# A nanobody against an archaeal prefoldin subunit

The binder covers two helical stretches of an archaeal prefoldin subunit and a loop near its N-terminus. This surface mixes nonpolar methionine, valine and leucine side chains with charged ones, most of them acidic.

Target sequence: MSLNGEHMSEMEQFQVVVSEIQSVRQQMASLNAQIMELKATSDAVTNQPAELSLHQQLGGILIEVADRKSLIEVLNKDVSTLTEHLERLQTREVDLVNSYEELKKVLEGSN

Starting nanobody (VHH): QVQLVESGGGLVQPGRSLRLSCAASGYKLRFATVAWYRQAPGKQRELVASISSSGRIDYADSVKGRFTISRDNGKNTVYLQMNSLKPEDTAVYYCNVIHADYWGQGTQVTVSS

Here is the predicted structure of the unmutated complex.
């Protein structure tokens, strides 16, 4: 064992990868919940009878929605933006799982 | 200690090429997703290219067809071949191990006539 030129061991790299997988999965779950809520809101606004008023909460106040079409467009854009983010996280998770599997093989001596 | 060292930057004329290198010590890039980011003055840092441990590659739209990322696991080094350089490519380029959040100090690329 040399004190000079010490490297992060494969076990240490494995632990980092495991931690990041957990973090990414938590972020994916949170993001998916936000997307589901936005989709439900968009559907509700779309299906609201025209004679009933709509209000949106903005901080601590409710503001009447003057333009339903614009609100739906914003909600759908937000869904699209968050869905793209979720797709990037899904790709990151796949890459991390591949790293995890390669490190596991090395640590188990199976190469 | 984990270190990432970028090199290969410089001043070049538009239409020319540069090859950036990111050499790692204390960390095996074989098991990592490695990315190149760039940051121009007054702008946010942006992803340029990434290569996963399995060899999956992604590029930013602004560099597709001009830049190529590659990895040499034997040298523990990731490369960014930058062809057809434009003034818009002027930035400090950083390499990064995404899942461990390790960053190099960056290398300056300046594209100017």

All structures and binding effects here are predicted by computation; none is measured experimentally. Numbering runs sequentially along each chain, not by an antibody scheme. Each variant is built on, and compared with, the best design so far, called the template.

## CDR1 and CDR2 along the helices and loop

R56S, in CDR2, is predicted to weaken binding. The arginine forms a salt bridge with target D95, and the serine variant cannot be placed reliably on the target. Serine probably lacks the reach and chemistry to anchor this edge.

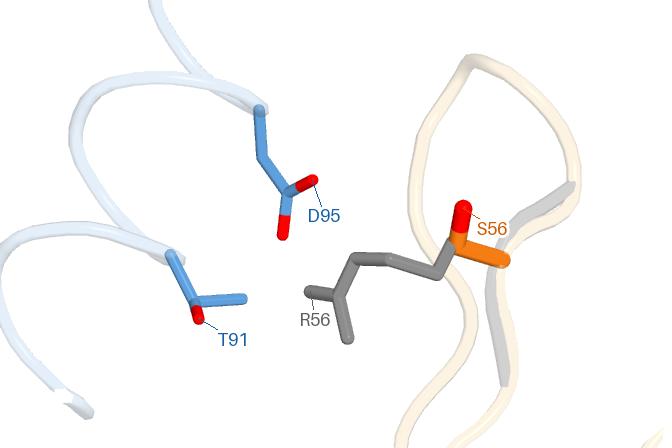
R56S overlaid on the template's pose near target T91 and D95, with the old side chain gray, the new one orange and target residues blue. These views use one predicted model apiece and draw its polar contacts as dashes; the text counts only contacts that most of the models share.

With G26Y/A32H/S54N, computed binding goes down. In CDR1, the G26 backbone hydrogen-bonds to target H7 and M8, while A32 grazes target S99; S54 in CDR2 just reaches target N98. All three replacements are larger, so crowding is plausible, but the variant's placement is uncertain and no mutation can be singled out.

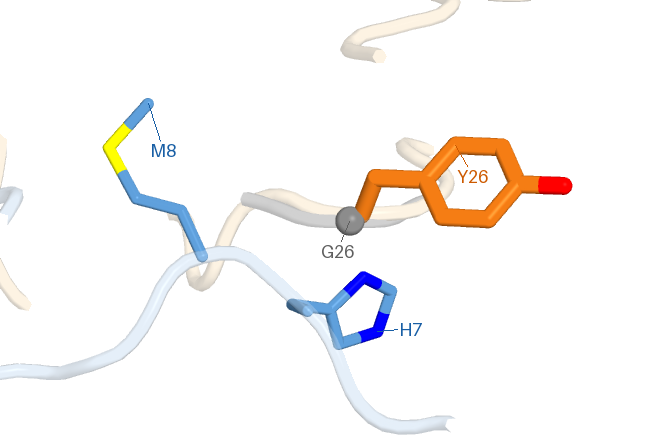
G26Y beside target H7 and M8.

T33I, in CDR1, is predicted to strengthen binding and enters the template. Threonine only brushes target D95, whereas isoleucine rests against both D95 and L96. Binder H99 also gains contact with target V17. Replacing the hydroxyl with an ethyl group likely improves the fit against the helix while preserving the branch near the backbone.

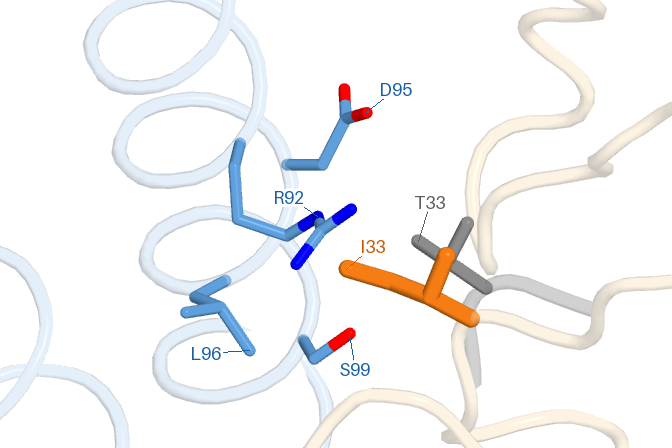
T33I with target R92, D95, L96 and S99.

F31L, also in CDR1, is predicted to destabilize the complex severely. The phenylalanine nestles among target E10, E102, L103 and V106, spanning both helical stretches, and its backbone hydrogen-bonds to target S99. Leucine yields no dependable binding geometry, which suggests that nonpolar character alone cannot replace the broad, flat ring.

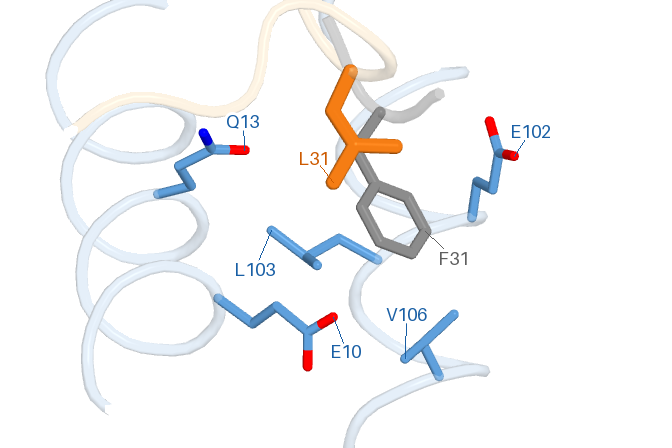
F31L among target E10, Q13, E102, L103 and V106.

## CDR3 and its neighboring loops

S54G/I57T/A100P leaves computed binding essentially unchanged, and the template stays. In CDR2, glycine gives up a faint contact with target N98, and neither residue at 57 engages the target consistently. In CDR3, alanine's glancing contact with target V16 gives way to proline lying against target M8. Binder H99 gains hydrogen bonds to target E20 and R92 but loses V17, so gains and losses may cancel.

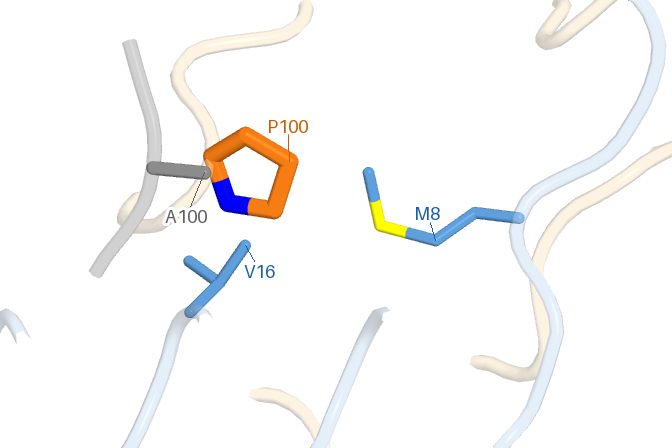
A100P near target M8 and V16.

Computed binding falls sharply with F31V/S52K/Y102G. The variant removes the CDR1 ring that spans the helices, replaces a CDR2 serine lying against target D95, and strips away a CDR3 tyrosine that meets target M8. No clear placement emerges. Loss of the ring could suffice, given F31L, but the other mutations may contribute.

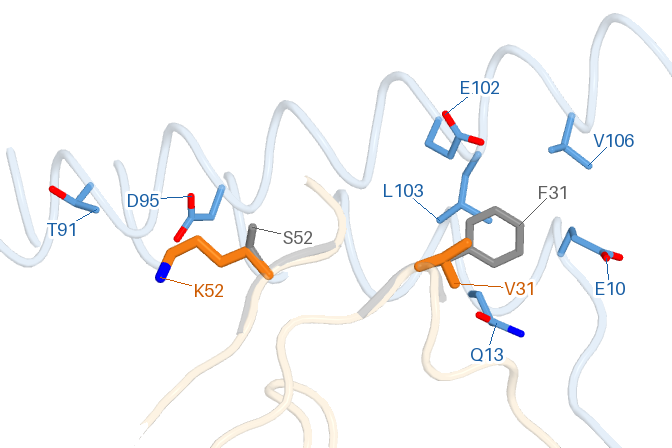
F31V and S52K overlaid on the template's pose, with target residues including E10, D95, L103 and V106.

I98P/A100P/Y102M, all in CDR3, is predicted to boost binding greatly and joins T33I in the template. P98 makes less contact with target R92 than isoleucine does, P100 settles against target V16, and M102 loses the tyrosine's contact with target M8. Elsewhere, binder K28, I33 and R56 gain close contact with target E10, R92 and T91, respectively, while binder H99 leaves target V17.

The mutated residues' own contacts hardly explain so large a gain. Proline restricts the backbone, so the pair may shape CDR3 in a way that seats the whole binder better, though the credit cannot be divided among the three mutations.

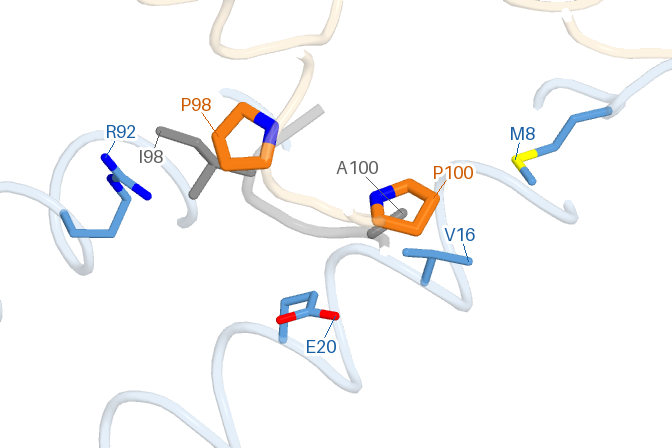
I98P and A100P with target M8, V16, E20 and R92.

## Around target M8, E10 and V16

K28I, in CDR1, is predicted to diminish binding. Isoleucine still leans on target E10 and keeps the backbone hydrogen bond to target Q13, but it cannot form lysine's salt bridge with E10. The positive charge therefore seems to matter beyond simple contact.

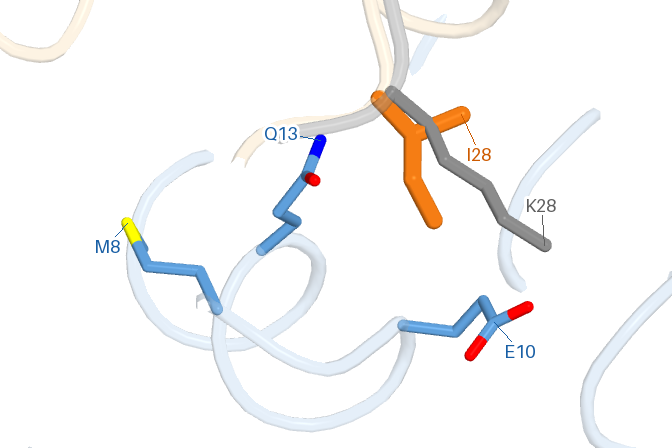
K28I beside target M8, E10 and Q13.

Next door, Y27K sends computed binding steeply down. Tyrosine lies against target M8 and Q13, and with lysine the binder's position becomes uncertain. A flexible, charged chain is probably a poor substitute for an aromatic face next to methionine.

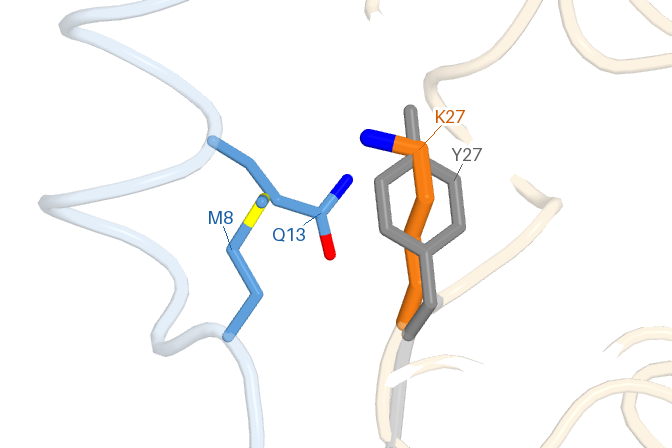
Y27K overlaid on the template's pose near target M8 and Q13.

F31S is predicted to weaken binding drastically. Serine is small and polar, offering little to replace the ring's contacts with target E10, E102, L103 and V106, and the complex cannot be modelled with confidence. As with leucine, the likely cause is the missing aromatic surface.

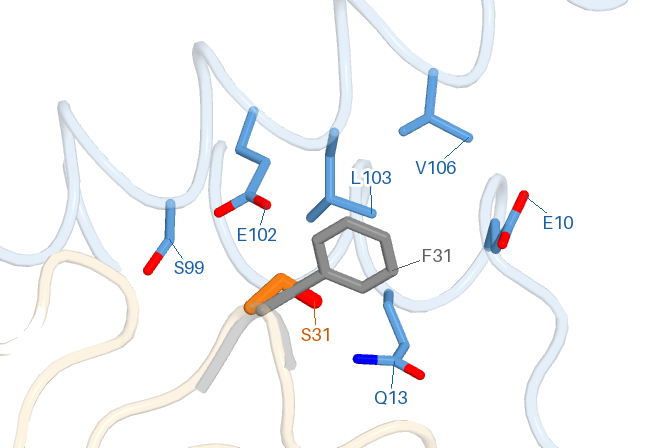
F31S overlaid on the template's pose, with target residues including E10, E102, L103 and V106.

In CDR3, P100L is predicted to destabilize the complex markedly. Leucine keeps proline's contact with target V16 and also reaches M8, while binder P98 sits more closely against target R92. However, framework Q1 loses its backbone hydrogen bond to target E6, and binder K28 and I33 lose their snug fit against target E10 and R92. A bulkier residue with a freer backbone may shift the binder, gaining local contact at a cost elsewhere.

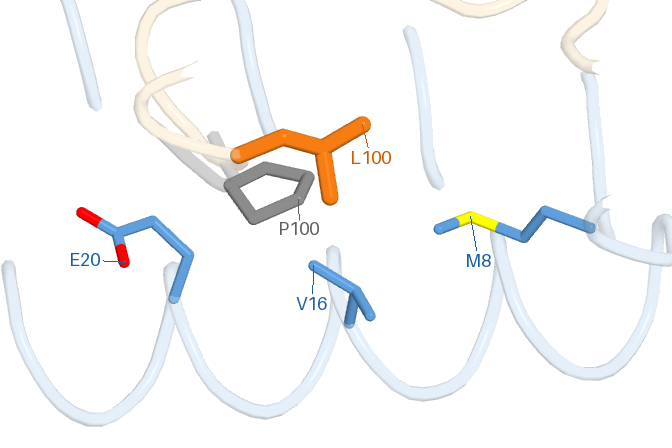
P100L with target M8, V16 and E20.

## The helix from target T91 to V106

F31I/S53F/S54Y brings a large drop in computed binding. Besides removing the F31 ring, it puts bulky aromatics in CDR2, where S53 hydrogen-bonds to target S99 and S54 rests on target N98. The variant has no trustworthy placement. The result agrees with the other F31 replacements, although crowding in CDR2 may add to it.

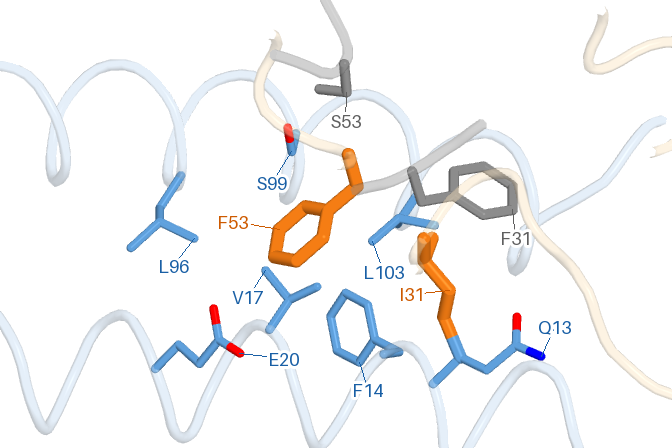
F31I and S53F with target residues including F14, V17, L96, S99 and L103.

Computed binding goes down with I33S in CDR1. Isoleucine fits against target R92, D95 and L96, whereas serine only skims D95. A new hydrogen bond from binder S54 to target N98 and contact between binder P100 and target M8 do not compensate. As with T33I, nonpolar bulk appears useful here.

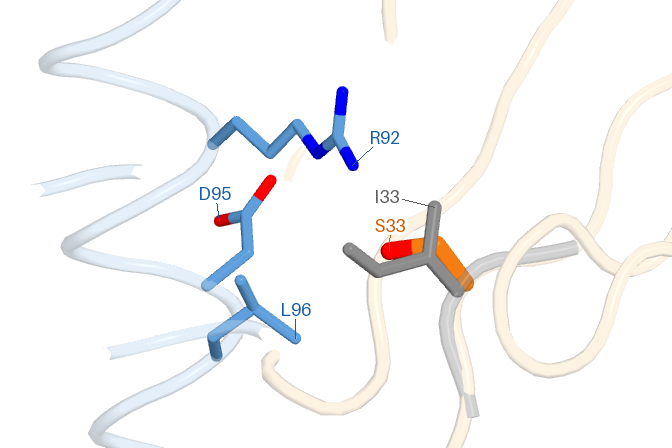
I33S beside target R92, D95 and L96.

R30K/I33L/P100A is predicted to diminish binding. In CDR1, K30 loses arginine's salt bridge with target E102, and L33 keeps target D95 but not R92 or L96. In CDR3, A100 scarcely reaches target V16. Binder H99 loses its hydrogen bond to target E20 and its hold on R92 while gaining V17, and binder S54 adds a hydrogen bond to target N98. Leucine's different branching may fit less well, but its effect is not isolated.

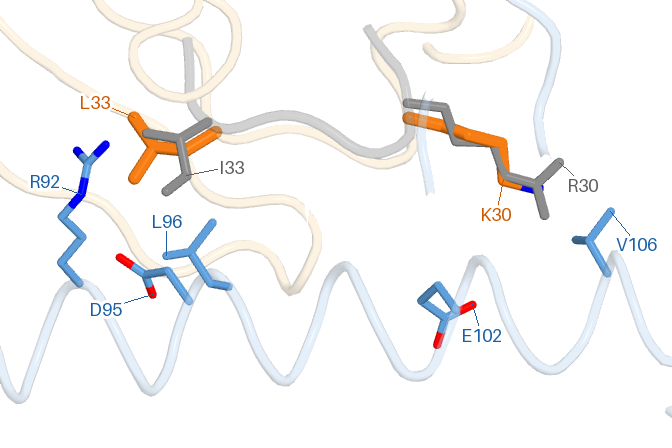
I33L and R30K with target R92, D95, L96, E102 and V106.

S53A, in CDR2, makes no appreciable difference to computed binding and is not carried forward. Alanine touches target S99 where serine hydrogen-bonds to it, and binder S54 gains a hydrogen bond to target N98. Binder R30 loses its salt bridge with target E102, and binder R56 its contact with target T91. These interactions seem dispensable, or at least replaceable.

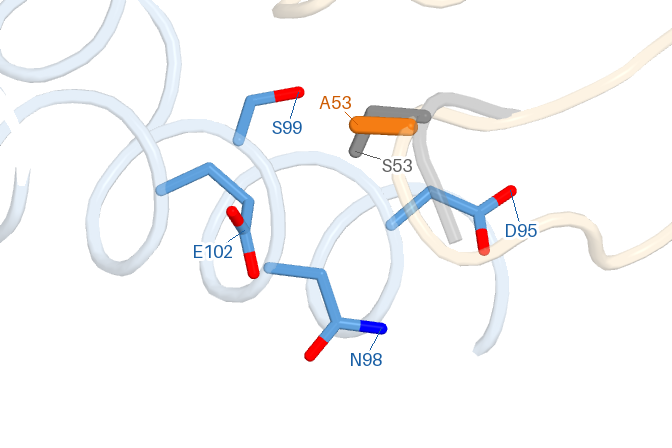
S53A near target D95, N98, S99 and E102.

R56K is predicted to weaken binding. Lysine retains the salt bridge with target D95 but loses contact with target T91, while binder S53 fits more closely against target S99. Since S53A also sheds the T91 contact without penalty, the contacts do not fully explain this result. Arginine's broad guanidinium group may engage the aspartate better than lysine's amine.

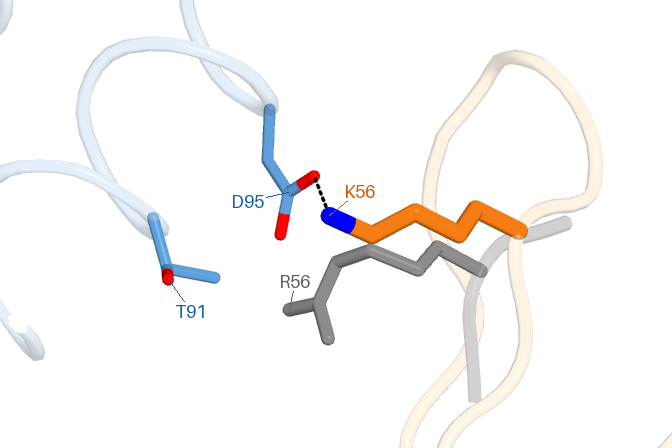
R56K beside target T91 and D95.

## The whole interface

The best design carries T33I/I98P/A100P/Y102M. It is predicted to bind far more strongly than the starting nanobody, with moderate confidence in the modelled interface.

Final sequence: QVQLVESGGGLVQPGRSLRLSCAASGYKLRFAIVAWYRQAPGKQRELVASISSSGRIDYADSVKGRFTISRDNGKNTVYLQMNSLKPEDTAVYYCNVPHPDMWGQGTQVTVSS

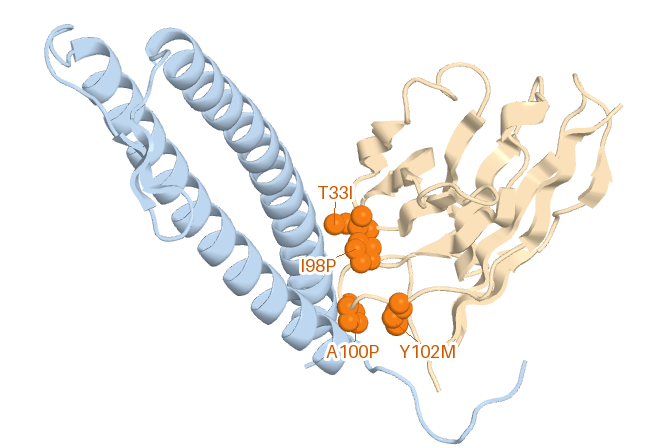
The final complex, with the target pale blue, the binder pale orange and side chains that differ from the start as orange spheres.

The predictions favor a binder anchored through CDR1. That means aromatic Y27 against target M8 and Q13, positive K28 at target E10, the F31 ring spanning both helices, and nonpolar, beta-branched I33 against target R92, D95 and L96. In CDR2, they prefer arginine at 56 opposite target D95 and accept serine or alanine at 53. In CDR3, they favor P98, P100 and M102 as a set, with P100 against target V16 and H99 hydrogen-bonded to target E20 and R92.

They argue against aliphatic or small polar residues at binder position 31, lysine at 27, loss of charge at 28, serine at 33 and leucine at 100. Even conservative swaps such as F31L and R56K lower computed binding, so this surface appears to select for side-chain shape as well as charge and hydrophobicity.